Nanobody recognition of the repressor CzrA

The nanobody covered a largely helical surface of CzrA, an HTH-type transcriptional repressor from Limosilactobacillus. Leucine, isoleucine, valine and methionine side chains formed an oily patch there, with polar and charged residues nearby.

Target sequence: MLSNEKRIRILYLLENHSFNVSELSEQLELPQPSVSHQLALLRQYQLVQAHRDGKQIFYTLDDPHIIEVLNDMLAHVQHTMNHRDHWNHQI

Starting nanobody: QVQLVESGGGLVQPGGSLRLSCAASRSISSLFLVGWYRQAPGKERESVASHIQIFGPFYADSVKGRFTISRDNAKNTVYLQMNSLKPEDTAVYYCTTYSRREGSYSWGQGTQVTVSS

Computed backbone of the complex, before any changes:
Amino acid sequence: MLSNEKRIRILYLLENHSFNVSELSEQLELPQPSVSHQLALLRQYQLVQAHRDGKQIFYTLDDPHIIEVLNDMLAHVQHTMNHRDHWNHQI
Amino acid sequence: QVQLVESGGGLVQPGGSLRLSCAASRSISSLFLVGWYRQAPGKERESVASHIQIFGPFYADSVKGRFTISRDNAKNTVYLQMNSLKPEDTAVYYCTTYSRREGSYSWGQGTQVTVSS
């Protein structure tokens, strides 16, 4: 089973880029079937969109605003804590 | 709108345990996240623990291994089990949810946790 952090990293990787399964698998260091399965779940929950470009399928965030929400709630988790404290004071 | 009511706070000695509960006025199973923040006097509000949709729980480094978030979707309740409490955990604890459909947060009124010998 994929760690919670690796699964949510898919959303962060898609923040400013579109990726296909092969590219995401490389970035996450995970087998393509595992990443493909996670993308299917993310699509089912309307967190990502799939776009066909020829023979390849590329993925993007459904609504990039969720990254701001994630940053707010994860501000004190390891790699993001210190850089995101100001999000807790946004009005 | 989702109304949230926290309970379970109180005074406890260092090393003690408390379990916070957050009752929601309607279903929490479809919410993007449910979570707990805390705010100590004179400090900024900080995220403590969250359960994010299909991704599961995440914890602040300061509470990892000591606190556990869980939820009971049938009872529309979110829990925070706090073990090995330290004086630094003293704060008002707030339950929060975020709904993607509504694009907004909901917050409880808070429950006081005081860890003091």

All structures and binding effects here came from computation rather than measurement, and they may be mistaken. Numbering runs sequentially along each chain, without an antibody scheme. Each mutant was made from the running best and compared with it, and its replacements were carried forward only where stated.

1. The first mutant combined L to M at position 33, I to L at position 52, T to S at position 96 and Y to E at position 98. The binder's L33 and T96 had touched target M73, its I52 target I8, L70 and L74, and its Y98 target V69. Together they were predicted to diminish binding greatly. No reliable complex emerged, so contacts could not explain the loss.

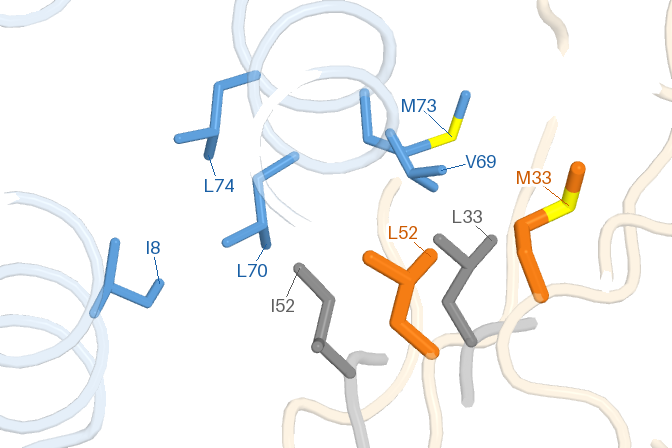
Replacements I to L at position 52 and L to M at position 33, old side chains gray and new ones orange, with target I8, L70 and M73 in blue. Dashes in these pictures mark polar contacts in a single prediction; the text goes by what most predictions agree on, which may be fewer bonds.

2. G to V at position 56 added a side chain in CDR2, where glycine had grazed target N4. Predicted binding was essentially unchanged. The binder shifted, and the valine met target M1 and hydrogen-bonded through its backbone to N4. Losses elsewhere may have offset these gains.

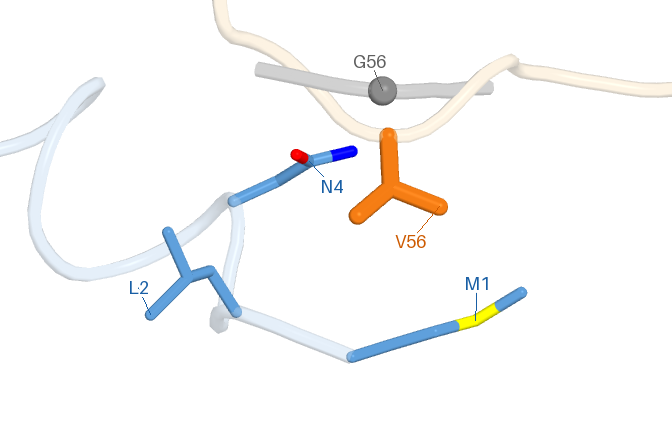
G to V at position 56, with target M1, L2 and N4.

3. In CDR1, F to W at position 32 enlarged a ring that had rested on target L47, V69 and L70. This was predicted to diminish binding sharply. The mutant could not be placed with confidence, perhaps because indole was too bulky for the site.

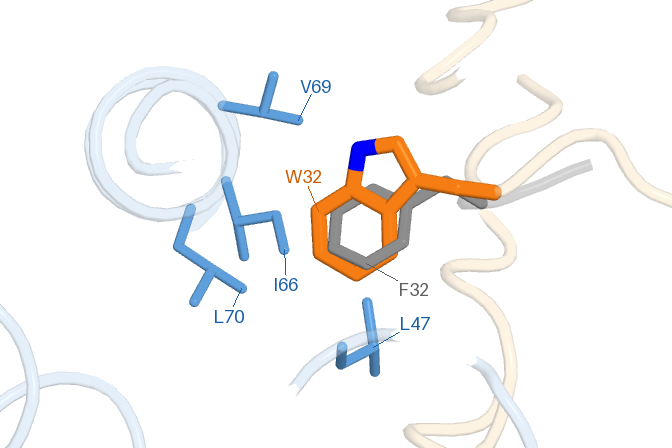
F to W at position 32, with target L47, V69 and L70.

4. F to Y at position 58 added a hydroxyl to a CDR2 ring lying against target N4, E5, I8 and L74. Predicted binding diminished. The tyrosine touched target M73 and L74, while framework hydrogen bonds to the backbone of target D72 and M73 disappeared. Accommodating the polar hydroxyl may have displaced the ring.

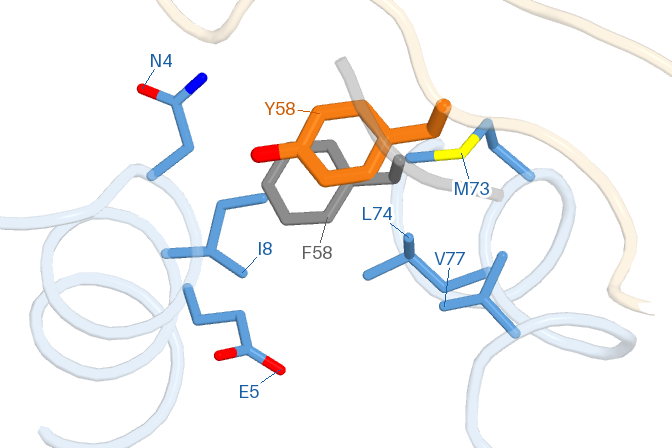
F to Y at position 58, with target I8, M73 and L74.

5. G to Y at position 35 put a large ring in CDR1, where glycine had only brushed target M73. The replacement was expected to diminish binding severely. No dependable structure resulted, so lack of room remained a conjecture.

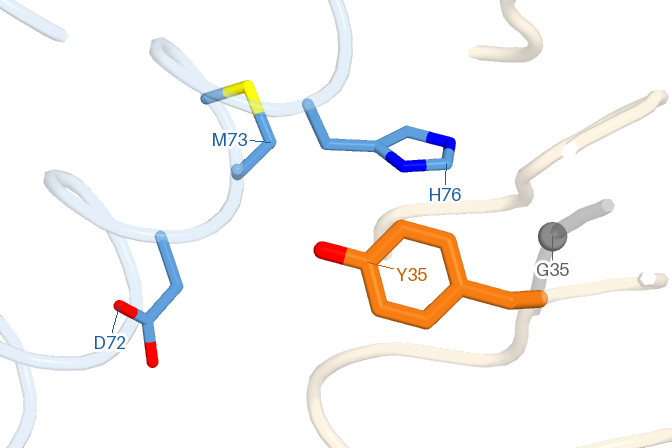
G to Y at position 35, with target D72, M73 and H76.

6. CDR2 received Q to L at position 53, G to Y at position 56, F to K at position 58 and Y to M at position 59. The binder's Q53 had touched target Y45, and its F58 target N4, E5, I8 and L74; the others had skimmed target N4 and V77. Computed binding diminished greatly. Without a trustworthy complex, no replacement could be singled out.

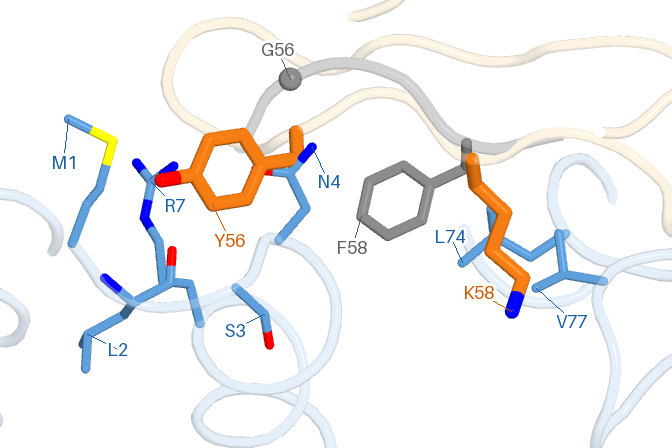
F to K at position 58 and G to Y at position 56, overlaid on the earlier design's pose, with target N4, R7 and L74.

7. P to I at position 57 accompanied Y to R at position 59, both in CDR2. The proline backbone had hydrogen-bonded to target N4, and the tyrosine had grazed target V77. The pair was predicted to boost binding and entered the running best. Neither new residue held a lasting contact, but binder F32, I52 and I54 gained contacts with target I66, M73 and R7, respectively. Although other contacts were lost, the loops may have settled more favorably.

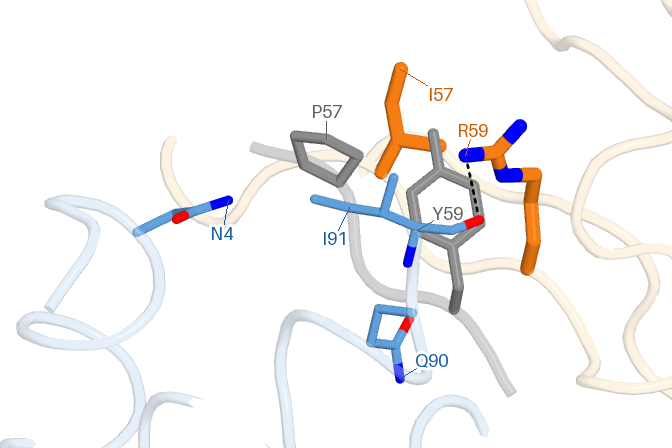
Y to R at position 59 and P to I at position 57, with target N4, Q90 and I91.

8. F to M at position 55 replaced a CDR2 ring lodged among target R7, I8, L11, L42 and L47. A large boost in binding was predicted, and this mutant became the running best. Methionine kept the backbone hydrogen bond to target N4 and contact with I8 and L11, while binder S50 reached target M73. A flexible hydrophobic chain probably fitted this site with less strain than a rigid ring, despite touching less of it.

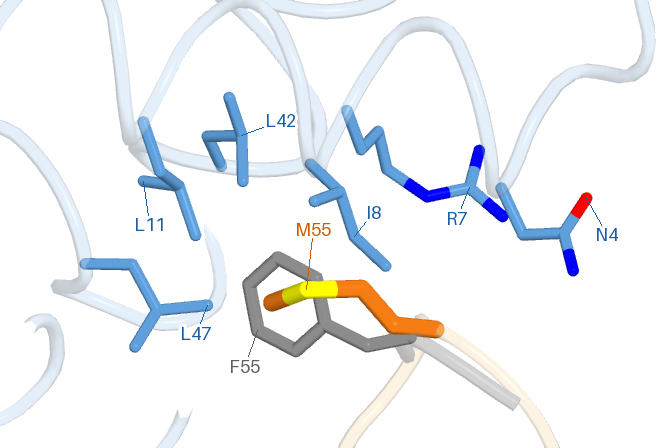
F to M at position 55, with target N4, I8 and L11.

9. F to Y at position 32 placed a hydroxyl on the ring that touched target L47, I66, V69 and L70. It was predicted to diminish binding greatly. The tyrosine left target V69 and L70 for H65 and a hydrogen bond to D63, and the framework lost contacts with target D72, M73 and H76. In this background, the new bond apparently failed to repay those losses.

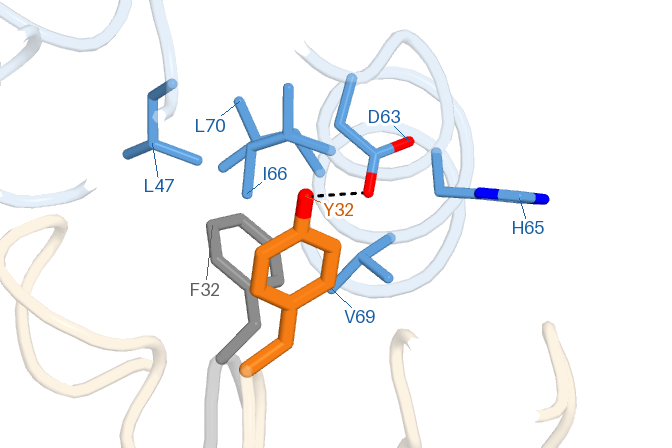
F to Y at position 32, with target D63, H65, V69 and L70.

10. In CDR3, Y to L at position 98 removed a ring that leaned on target V69. Modelled binding diminished steeply. Leucine still reached that valine, but binder F32, E46 and S50 lost contact with target L70, H76 and M73, respectively. The tyrosine may therefore have braced the wider interface.

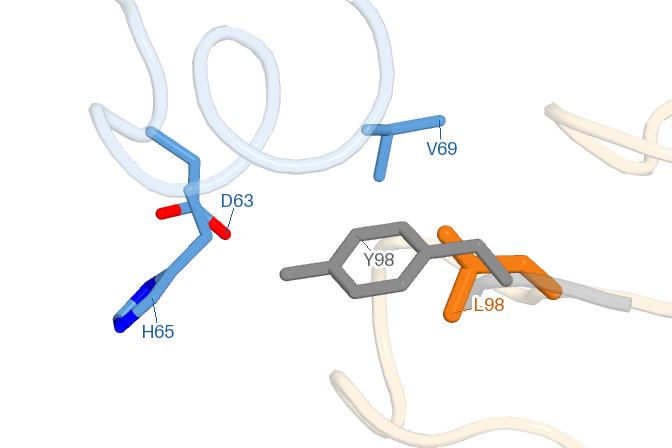
Y to L at position 98, with target D63, H65 and V69.

11. I to V at position 52 shortened a CDR2 side chain touching target L70 and M73. Predicted binding held about level, and isoleucine stayed. Valine scarcely reached either residue, which suggested that the extra carbon had contributed little.

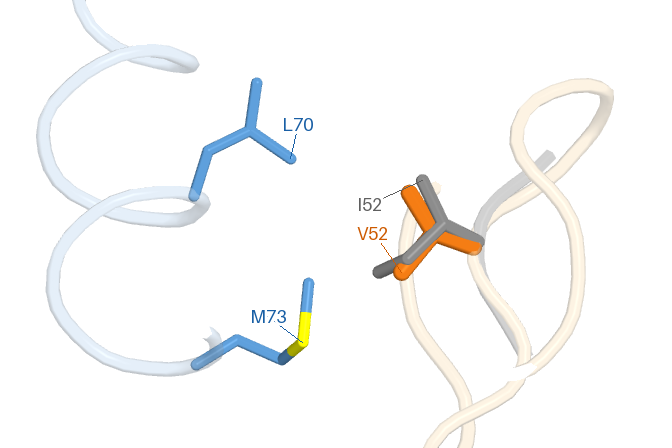
I to V at position 52, with target L70 and M73.

12. F to S at position 58 was paired with R to K at position 100, in CDR3. The phenylalanine had covered target I8, M73 and L74; the arginine had formed a salt bridge with target D62 and hydrogen bonds to the backbone of Y45 and Q46. The pair was predicted to diminish binding strongly. Serine offered only a hydrogen bond to the backbone of target M73, while lysine kept the salt bridge but lost the Y45 bond. Lost hydrophobic cover was a plausible cause, though not isolated.

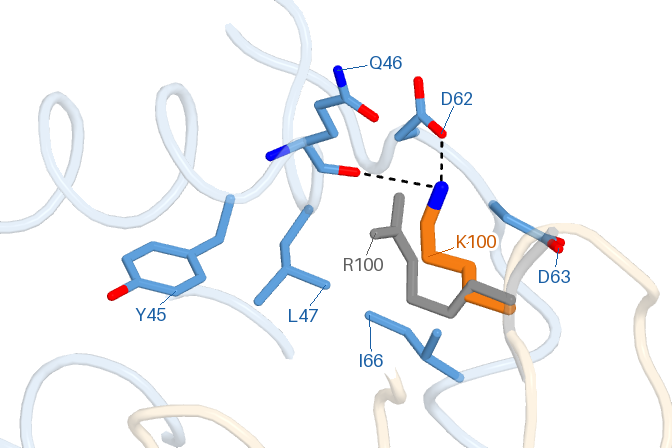
R to K at position 100, with target Y45, Q46 and D62.

13. This mutant joined L to F at position 31, F to Y at position 32, I to V at position 52 and Q to M at position 53. The leucine had lacked a stable partner; the phenylalanine had touched target L47, I66, V69 and L70, the isoleucine target L70 and M73, and the glutamine target Y45. The set was predicted to boost binding and was carried forward whole. Binder F31 remained unengaged, Y32 hydrogen-bonded to target D63, V52 met target V69 and M73, and M53 spanned target Y45 and L47. Binder M55 also spread onto target L47, I66 and L70. This repacking may have compensated for a tyrosine that had been unfavorable alone, but no single replacement could be credited.

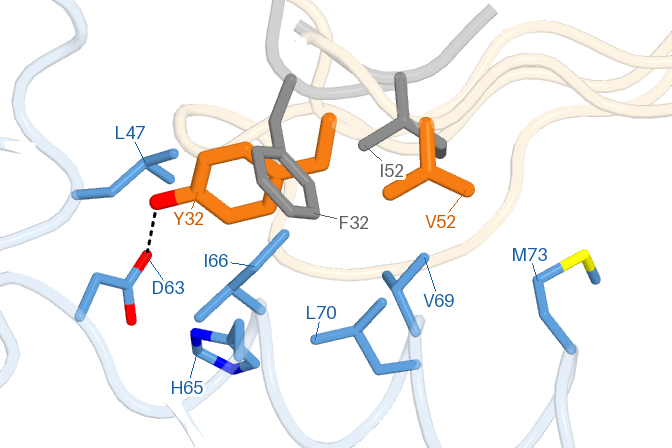
F to Y at position 32 and I to V at position 52, with target D63, V69 and M73.

14. Y to F at position 32 came with I to V at position 54, R to F at position 59 and R to F at position 100. In that order, the old residues had bonded to target D63, nestled among R7, L41, L42, Y45 and L47, grazed Q90 and I91, and bonded to Q46 and D62. Predicted binding diminished markedly. The binder shifted: its V54 lost the target leucines, and its F100 lay against target D63, H65 and I66 with no salt bridge. Both polar and hydrophobic losses could have mattered.

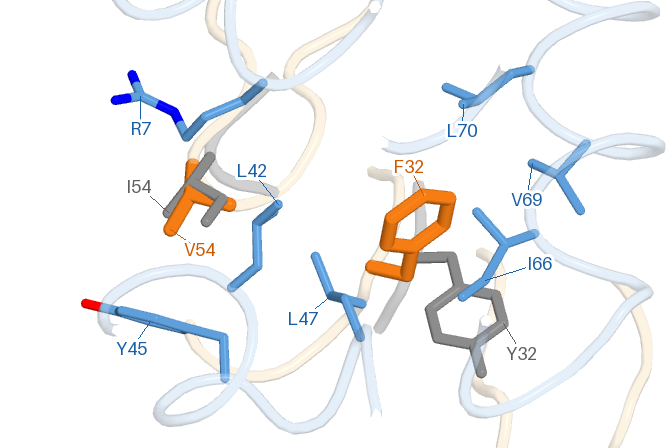
I to V at position 54 and Y to F at position 32, with target R7, Y45, L47 and V69.

15. Next came V to I at position 52, M to F at position 55, R to Y at position 59 and R to G at position 100. The valine had touched target V69 and M73, and the methionine target I8, L11, L47, I66 and L70; the arginines had respectively brushed target Q90 and I91 and paired with D62. The combination was expected to diminish binding greatly. In the shifted complex, glycine made just a backbone hydrogen bond to target H65. The missing salt bridge and the restored ring at position 55 were both plausible causes.

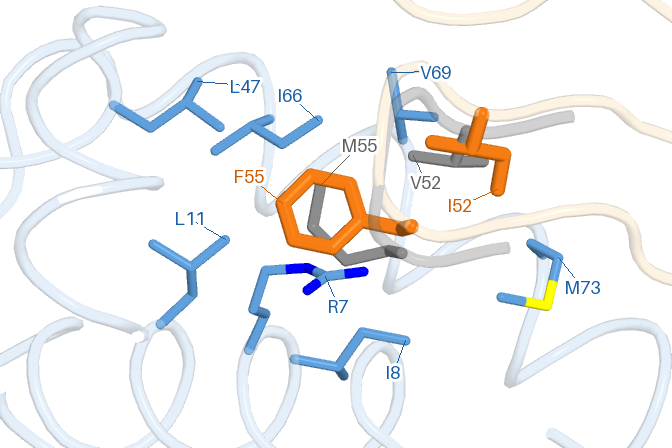
M to F at position 55 and V to I at position 52, with target I8, L11, V69 and M73.

16. R to Y at position 59 and R to L at position 100 replaced one arginine skimming target Q90 and I91 and another bonded to target Q46 and D62. Computed binding diminished sharply. The tyrosine found no lasting partner, the leucine hardly reached target D63, and the binder moved, breaking the bond from its Y32 to that aspartate. Losing the charged anchor seemed the likelier cause.

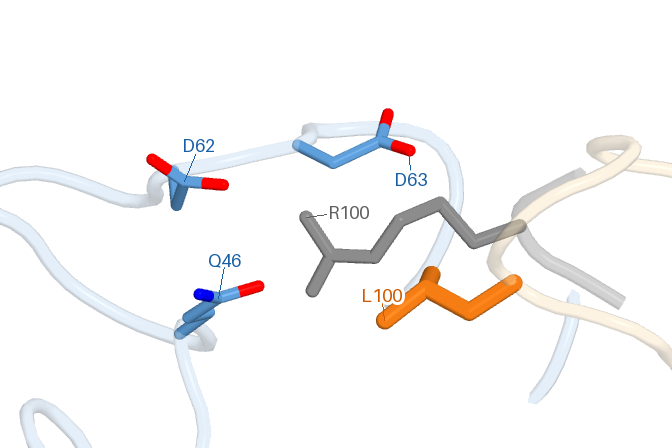
R to L at position 100, with target Q46, D62 and D63.

17. R to L at position 59 changed only the arginine that brushed target Q90 and I91. Binding was predicted to stay much the same. Leucine settled against target Q90 without evident benefit, suggesting that charge mattered little at this position.

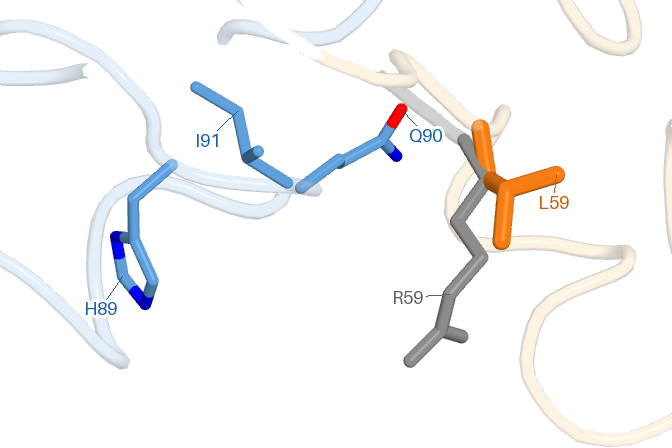
R to L at position 59, with target H89, Q90 and I91.

18. Y to R at position 32 was combined with F to L at position 58, R to L at position 59 and Y to R at position 105. The old residues had respectively bonded to target D63, covered M73 and L74, grazed Q90 and I91, and bonded to D72. This mutant was predicted to diminish binding greatly. Binder R32 and R105 formed salt bridges with target D63 and D72, but the binder shifted, its L58 lost target L74, and its M55 lost target L47 and L70. New charge pairs apparently could not make up for the hydrophobic fit.

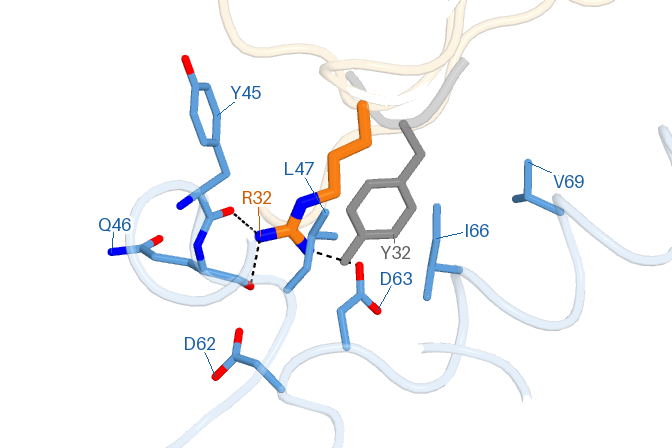
Y to R at position 32, with target Y45, Q46, L47 and D63.

The overall best was mutant 13, predicted to bind far better than the starting nanobody. It carried F31, Y32, V52, M53, M55, I57 and R59.

Final sequence: QVQLVESGGGLVQPGGSLRLSCAASRSISSFYLVGWYRQAPGKERESVASHVMIMGIFRADSVKGRFTISRDNAKNTVYLQMNSLKPEDTAVYYCTTYSRREGSYSWGQGTQVTVSS

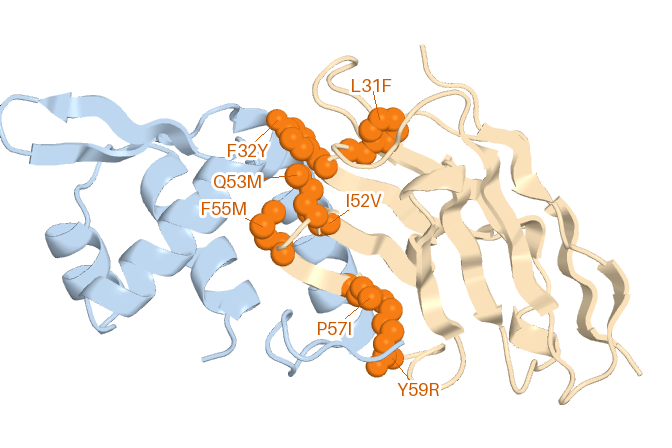
The whole final complex, with the target pale blue, the binder pale orange and side chains that differ from the start as orange spheres.

The predictions favored a close hydrophobic fit built around CDR2. Binder I54 lay against target L41, L42, Y45 and L47, a flexible M55 against target I8, L11, I66 and L70, and F58 over target M73 and L74. Methionine at position 55 was the only gain traced to a single replacement. Position 52 accepted isoleucine or valine, and position 59 arginine or leucine.

Around this core, the predictions favored tyrosines at positions 32, 98 and 105, hydrogen-bonded to target D63, E68 and D72, and an arginine at position 100 paired with target D62. Every mutant lacking that arginine fared far worse, although neither it nor binder Y105 was replaced alone. Binder Y32 was favored only alongside its companion replacements. The predictions argued against tryptophan at position 32, a large ring at position 35, more polar residues at position 58, loss of the ring at position 98, and new salt bridges gained at the expense of the hydrophobic core.